The surface covered by the binder lay toward the N-terminus of a NodB homology domain-containing protein from the FCB group of bacteria. It was mostly helical, with nonpolar side chains interspersed among polar ones. The binder was a 65-residue minibinder that presented two helices to it.

Target sequence: MNKLIVSAMIFTITASLNASDYPLGRNKDPKTIDDINPISLFFKKALWETLSLPGMRFMASLNFPESTIIFFNVEDAVAFTIDDGFCGADNPNGDMTKEIRELFKKYDAKATFFTSGSHCKHTESNEIKLLLEDGHEIANHSMYDTPYNKFTKDDFLKDFEMTDEILSSYTSIIPKWYRAPHAKVSKNMMEVIDLKGYKHVMCDGFANDTSIPDPEWISSFILRKTKPGSIILIHMPEKGVREWNYEAIELTLKGLKEKNLKILNLSQMNELSKKKSYN

Starting binder: METKEELKEELIEQAIIIYEAFVIFEENEENGEDDEEEDEEIMEIAEESKERAKELSDKIKEKIK

A model of the two together, with the target as the first chain:
């Protein structure tokens, strides 16, 4: 079997698991583990465990540009990243930004929040500014929770710049990290990212937390895969949306502290990695 | 003695077996065609494939040496 065809099949299977929970965004997420058929959950876990084996992960990584950051060379720390900050404009139930900020404070941890421009269009929440004061980062995750890989370079550039303009309203210092929604990145997108001096960032500590509403399994899987230098990804919980991820984040933070790992944002990790490279 | 390439192909086949079992289950649920014996059988197949995939991954790791 051609290796390119095999890599595409693995990527398609992975995308199918994610797409089943997000055909039109977030309105169809299960609210708790009780909202999903246990047999369906069994298959999702079995499949994810298999797709995450070393041979399979290598083949899946062929879908990303070589310049993509997946982990750091750091000995006693991990990067914690959270996607889809902070609350969809269509969610009347509200965000959980305060709860997440207090949770990170409890564990003396910092994160980079890959923030969707449309998820922070409303400026009512002081919690974004408090997040930044606590030492967290916000970074570009595009305007909307939708794939951008079929956009023209010009259309993606417009969206990219709109997102940065919104992020700039909260802080004068925006780190140059970008993560593509739905993990779908194209050559057009990479040309814009490179032109703007940004880095494309993925992860090596991810448990398909949007389609497997089991916080104990999510945290256990991430902790088993996590090494010094790892980049962890969990999606932002909101009231009525992926609320199980509050507990998944808590259990993961607790487990990282039990491993004596510092829990840092991407810029802190990058700075540590530079010191090792120059030594 | 299986080659590294043959082991990788079998590893991918195990992932496909698990995926196809999941599709069968979901189609049965969508059509209202519950069958407890079939559900248990495809779950057992998926579990066996998962364990075989772990064995294959370990064998591939050994051949890198």
């Amino acid at each position: 079997m051609n290796k390119l065809i095999v890599s595409a099949m693995i990527f398609t299977i992975t995308a199918s698991l994610n797409a089943s929970d997000y055909p039109l965004g977030r309105n169809k997420d299960p609210k708790t583990i009780d909202d999903i058929n246990p047999i369906s959950l069994f298959f999702k876990k079995a499949l994810w465990e298999t797709l995450s084996l070393p041979g399979m992960r290598f083949m899946a990584s062929l879908n990303f540009p070589e310049s993509t950051i997946i982990f750091f060379n750091v000995e006693d720390a991990v990067a914690f990243t959270i996607d889809d900050g902070f609350c969809g404009a269509d969610n009347p139930n509200g965000d959980m930004t305060k709860e997440i900020r207090e949770l990170f404070k409890k564990y003396d941890a910092k994160a980079t929040f890959f923030t969707s421009g449309s998820h922070c269009k409303h400026t009512e929440s002081n919690e974004i500014k408090l997040l930044l004061e606590d030492g967290h980062e916000i970074a570009n995750h595009s305007m909307y929770d939708t794939p951008y890989n079929k956009f023209t370079k010009d259309d993606f550039l417009k969206d990219f710049e709109m997102t940065d303009e919104i992020l700039s309203s909260y802080t004068s210092i925006i780190p140059k990290w970008y993560r593509a929604p739905h993990a779908k990145v194209s050559k057009n997108m990479m040309e814009v990212i490179d032109l703007k001096g940004y880095k494309h960032v993925m992860c090596d500590g991810f448990a398909n937390d949007t389609s497997i509403p089991d916080p104990e399994w999510i945290s256990s899987f991430i902790l088993r895969k996590t090494k010094p230098g790892s980049i962890i990804l969990i999606h932002m919980p909101e009231k009525g949306v992926r609320e199980w991820n509050y507990e998944a984040i808590e259990l993961t933070l607790k487990g990282l502290k039990e491993k004596n790992l510092k829990i840092l944002n991407l810029s802190q990790m990058n700075e540590l990695s530079k010191k090792k490279s120059y030594n | 003695m299986e080659t590294k390439e043959e082991l990788k192909e079998e590893l991918i086949e195990q992932a496909i077996i698990i995926y196809e079992a999941f599709v069968i289950f979901e189609e049965n649920e969508e059509n209202g065609e519950d069958d407890e014996e079939e559900d248990e059988e495809i779950m057992e197949i998926a579990e066996e494939s998962k364990e075989r995939a772990k064995e294959l991954s370990d064998k591939i790791k050994e051949k890198i040496k």

All structures and outcomes here were computed predictions, and none was tested by experiment. Each round mutated the best design so far, the incumbent, and was compared with it.

Round 1 made K8→L in the binder's first helix, where the lysine had no lasting contact with the target. Upon this mutation, the complex was predicted to form more readily. The leucine lay against target G55 and M59, while binder I12 shifted from target M59 to M56. A nonpolar side chain probably suited this methionine-rich patch better than a charged one. The variant became the incumbent.

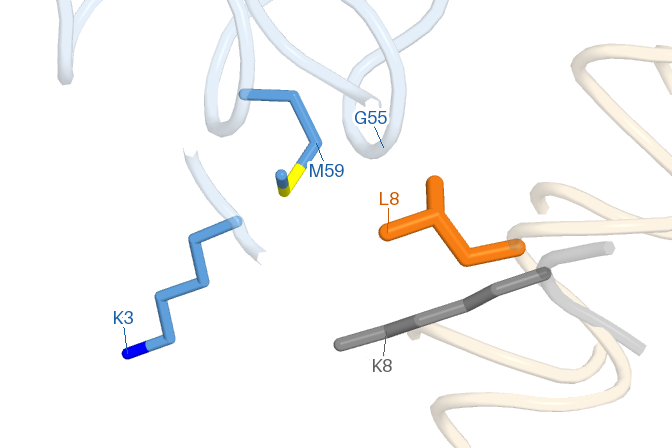
K8→L is shown with target K3, G55 and M59, with the old side chain in gray, the new one in orange and target residues in blue. Here and below, any dashes link polar atoms that lie close in one sampled model; some don't hold up in repeat predictions, and the text doesn't count them.

Round 2 made L8→E/L11→T/F25→L/E47→D. Binder L8 had touched target G55 and M59, L11 had touched M56, F25 had covered N37, I39, S40 and F43, and E47 had grazed F42. With these mutations, predicted affinity fell steeply. No reliable placement of the binder emerged, so new contacts could not be read. Shrinking or polarizing several hydrophobic side chains was a plausible cause, but none could be singled out.

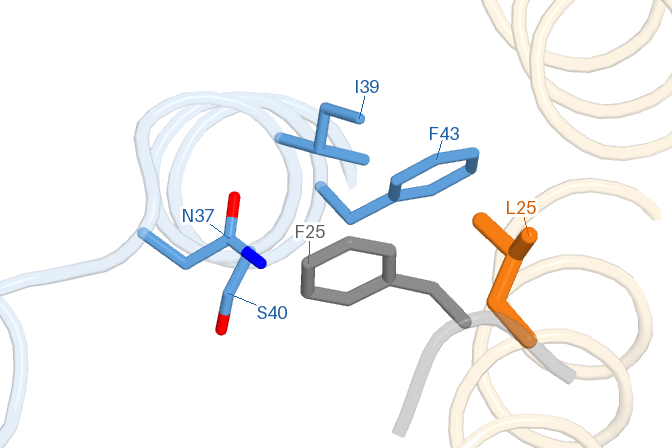
F25→L is shown with target N37, I39, S40 and F43.

Round 3 made K61→R in the second helix, at a lysine with no persistent target contact. Modelled binding held about level. The arginine only brushed target P54, so trading one long cation for another apparently changed little. The incumbent stayed.

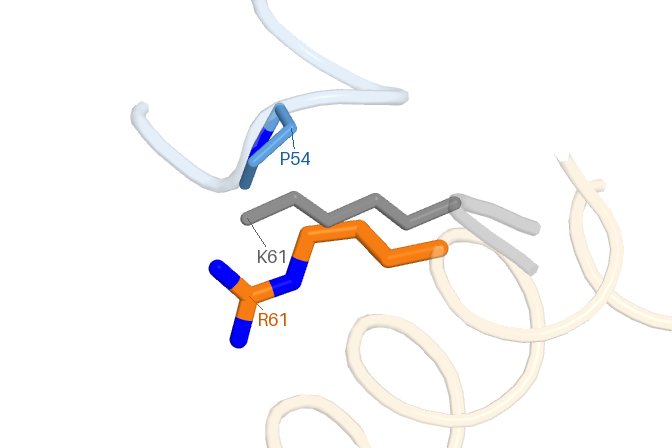
K61→R is shown with target P54.

Round 4 made E5→D/F22→M/I42→L/I64→L. Binder F22 had rested on target S40, F43 and K44, and I42 on F43, while E5 and I64 had no regular partners. In silico, this variant's affinity improved over the incumbent's, and all four mutations were carried forward. M22 kept target F43 and K44 and exchanged S40 for L17. Binder L42 still met F43, and D5 and L64 made no consistent contact. The flexible methionine may have fitted better than a rigid ring, though its share of the gain was not isolated.

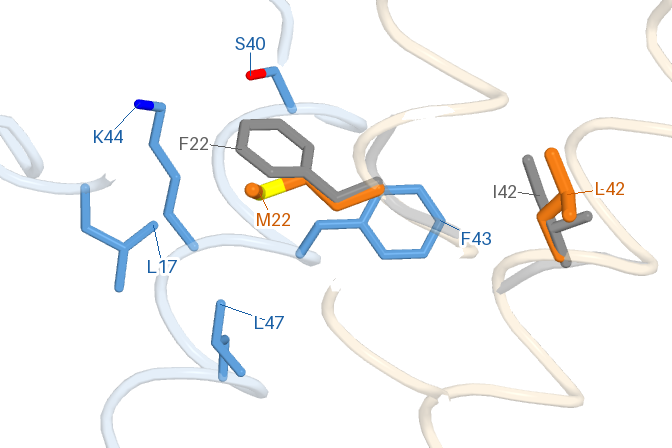
F22→M/I42→L is shown with target L17, S40, F43, K44 and L47.

Round 5 made D5→Y/A15→M/M43→V. Binder D5 had been free of the target, A15 had lightly touched L47, T50, L51 and M56, and M43 had lain across I39, F42 and F43. Upon these mutations, the modelled complex formed less readily, and they were dropped. Y5 hydrogen-bonded to target K3, and M15 pressed against I13, T50, L51 and M56. However, V43 no longer reached target I39, and binder I18 lost A46. The shorter valine or crowding by the new methionine may have outweighed the added contacts.

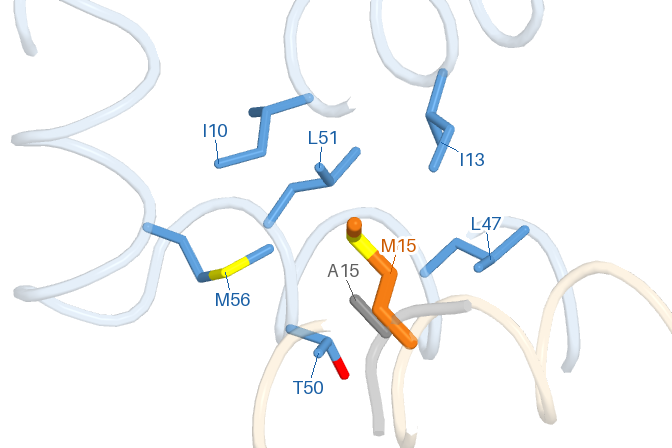
A15→M is shown with target I10, I13, L47, T50, L51 and M56.

Round 6 made Y19→E, replacing a ring that had leaned on target I13 and L47. Predicted affinity was roughly preserved, and the incumbent was kept. The glutamate retained L47 but lost I13, and binder K61 gained contact with target P54. The aromatic ring therefore seemed dispensable.

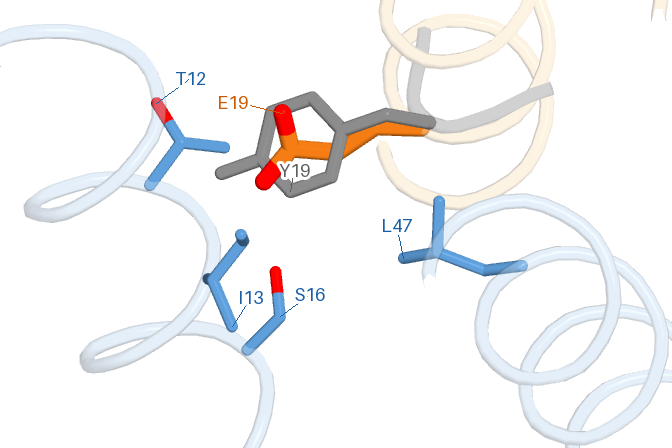
Y19→E is shown with target T12, I13, S16 and L47.

Round 7 made L11→F/Y19→E/A21→Q. Binder L11 had contacted target M56, Y19 had contacted I13 and L47, and A21 had sat against F43. Computed binding improved, making this the new incumbent. F11 settled against target T50, L51 and P54, E19 kept L47, and Q21 kept F43. Elsewhere, binder S57 gained a hydrogen bond to the backbone of target L53, binder L8 and E47 met L62 and F42 respectively, and binder K50 lost A46. Since Y19→E alone had been neutral, the gain probably involved the other mutations. A flat ring suits a leucine and proline surface, but F11 was never separated from Q21.

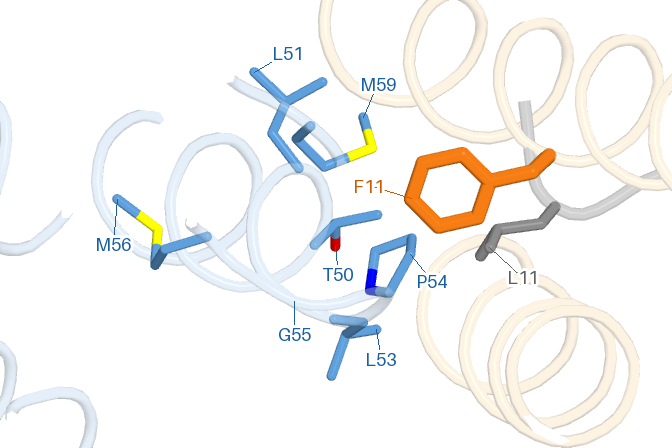
L11→F is shown with target T50, L51, L53, P54, G55, M56 and M59.

Round 8 made F11→D/E29→I/M43→G/I60→V. Binder F11 had covered target T50, L51 and P54, and E29 had hydrogen-bonded to N37. Binder M43 had spanned target I39, F42 and F43, and I60 had touched F58. The variant's predicted affinity dropped far below the incumbent's, and its position on the target was uncertain. Any of these changes could have contributed: aspartate brought charge to a nonpolar patch, isoleucine removed a hydrogen bond, valine shortened a contact, and glycine both removes packing and tends to weaken helices.

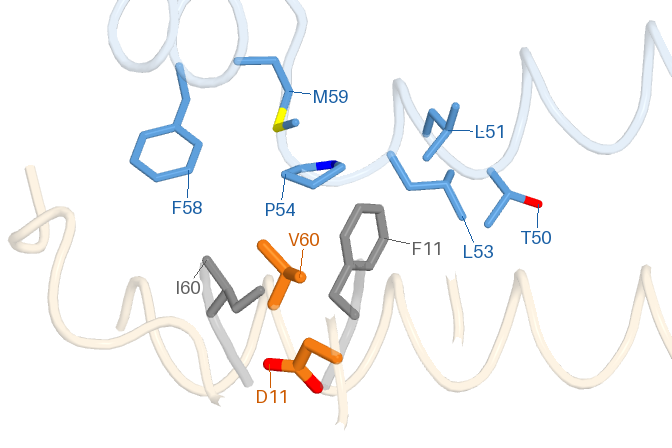
F11→D/I60→V is shown with target T50, L51, L53, P54, F58 and M59.

Round 9 made I18→R/D39→S/K54→H/S57→N. Binder I18 had rested on target L47 and T50, D39 had touched I39, and K54 had skimmed L53. Binder S57 had met target L53 and P54, bonding to the L53 backbone. Upon these mutations, the complex was predicted to form much less readily, and no dependable bound arrangement was found. A bulky, charged arginine facing target L47 was one suspect, as was disruption of the serine's hydrogen bond.

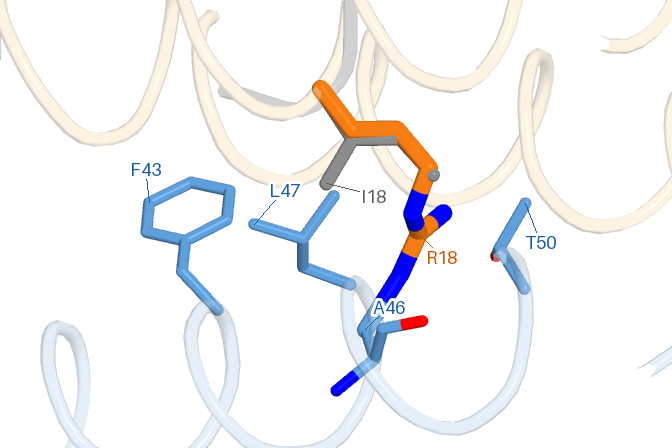
I18→R is shown with target F43, A46, L47 and T50.

Round 10 made F25→I alone, where the binder's ring had spread over target N37, I39, S40 and F43. Expected affinity fell sharply. The isoleucine kept I39 and F43 but lost N37 and S40. Hydrophobicity by itself was evidently insufficient, and the site probably needed the breadth of the ring. That reading also fitted round 2, which had included leucine here.

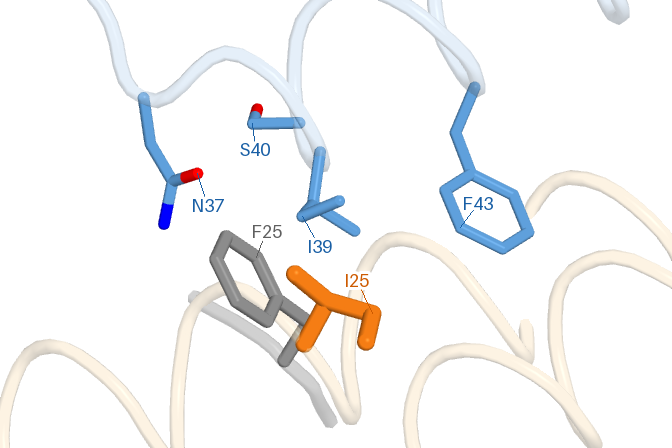
F25→I is shown with target N37, I39, S40 and F43.

Round 11 made D5→N/I18→V/A46→Q. Binder D5 had by now been grazing target N2 and K3, I18 had lain on L47 and T50, and A46 had faced F43. Modelled binding worsened greatly. N5 brushed target M1, while V18 and Q46 kept their predecessors' partners. Binder F11 lost target T50, but M22 gained L47 and E26 formed a salt bridge with K44. These contacts did not explain so large a decline, though valine may have underfilled its site or glutamine crowded target F43.

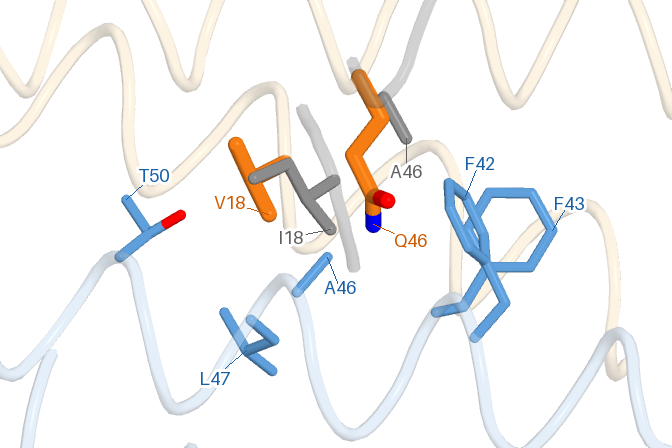
I18→V/A46→Q is shown with target F42, F43, A46, L47 and T50.

Round 12 made E19→Y/E29→K/K50→F/K54→I. Binder E19 had touched target L47, and E29 had hydrogen-bonded to N37. Binder K50 had lightly met target E49, T50 and L53, and K54 had just reached L53. In silico, affinity declined steeply relative to the incumbent. Y19 added a hydrogen bond to target S16, F50 lay against E49 and T50, and I54 against L53. However, binder K29 touched N37 without bonding to it, S57 lost its backbone hydrogen bond, and M22 lost target K44. The new packing apparently could not repay these losses.

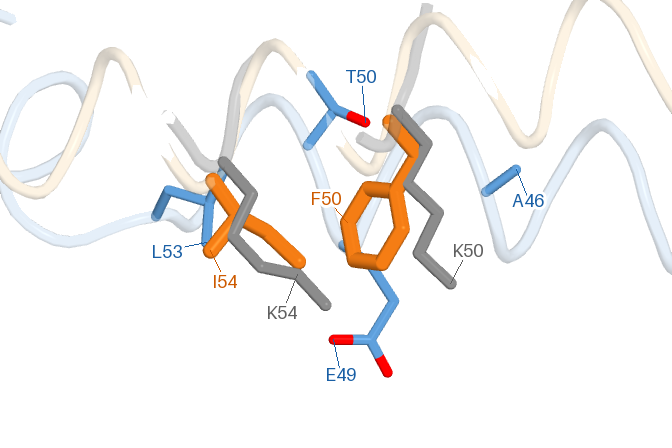
K50→F/K54→I is shown with target A46, E49, T50 and L53.

Round 13 made K50→L alone, at the binder lysine that had skirted target E49, T50 and L53. Upon this mutation, the predicted complex formed less readily, so the incumbent remained. The leucine contacted only target T50, and binder F11 gained L53. A positive charge near acidic E49 may have been useful even without a salt bridge, which would also fit the result with phenylalanine in round 12.

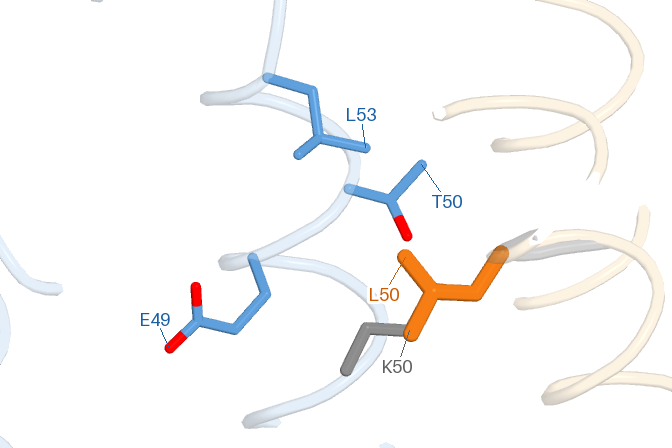
K50→L is shown with target E49, T50 and L53.

Round 14 made L8→R/F11→Y/I12→L/I18→T. Binder L8 had touched target L62, F11 had covered T50, L51 and P54, I12 had met M9, and I18 had met L47 and T50. With these mutations, computed affinity plunged, and the binder could not be placed with confidence. Adding a charge and hydroxyl groups along the first helix's nonpolar face probably spoiled its fit, although the individual effects were unresolved.

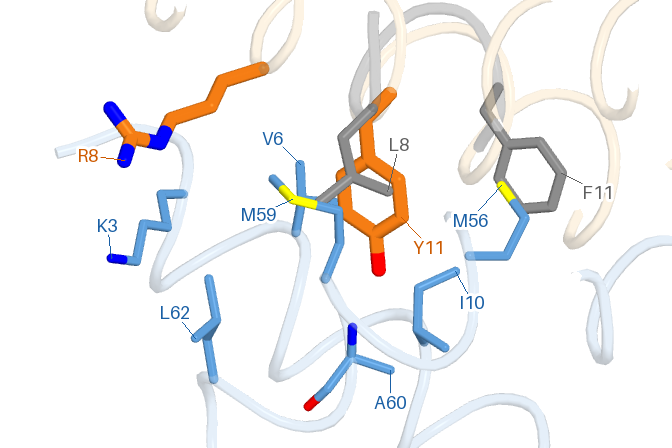
F11→Y/L8→R is shown with target K3, V6, I10, M56, M59, A60 and L62.

The best design overall came from round 7 and carried E5→D/K8→L/L11→F/Y19→E/A21→Q/F22→M/I42→L/I64→L. It was predicted to bind far better than the starting binder, with a confidently modelled interface.

Final binder: METKDELLEEFIEQAIIIEEQMVIFEENEENGEDDEEEDEELMEIAEESKERAKELSDKIKEKLK

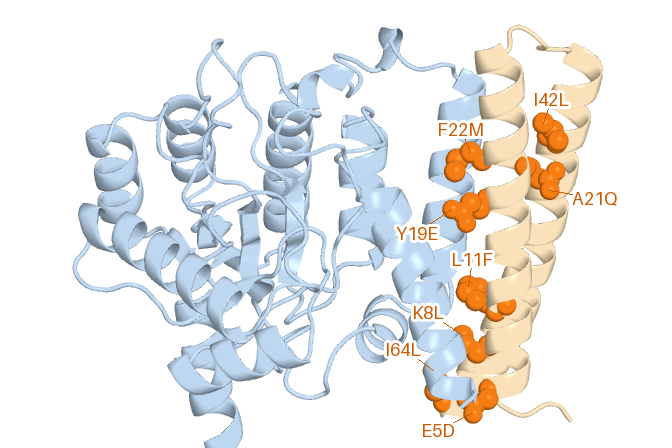
The final complex is shown with the target in pale blue, the binder in pale orange and side chains that differ from the start as orange spheres.

For this target, the predictions favored a nonpolar face along the binder's first helix. The clearest preferences, from single mutations, were phenylalanine at 25 over target N37, I39, S40 and F43, and leucine at 8 near target M59 and L62. Grouped mutations gave weaker support to phenylalanine at 11 against target T50, L51 and P54, isoleucine at 18 against L47 and T50, and methionines at 22 and 43 around F43. Binder I60 and L64 completed the interface at target F58.

Among the binder's polar positions, the predictions favored lysine over leucine at 50 and, more tentatively, hydrogen bonds from E29 to target N37 and from S57 to the target L53 backbone. Position 19 accepted tyrosine or glutamate, and position 61 lysine or arginine. The changes to avoid were shrinking the ring at 25, making position 50 hydrophobic and, on less direct evidence, placing charged or polar groups at 8, 11 or 18.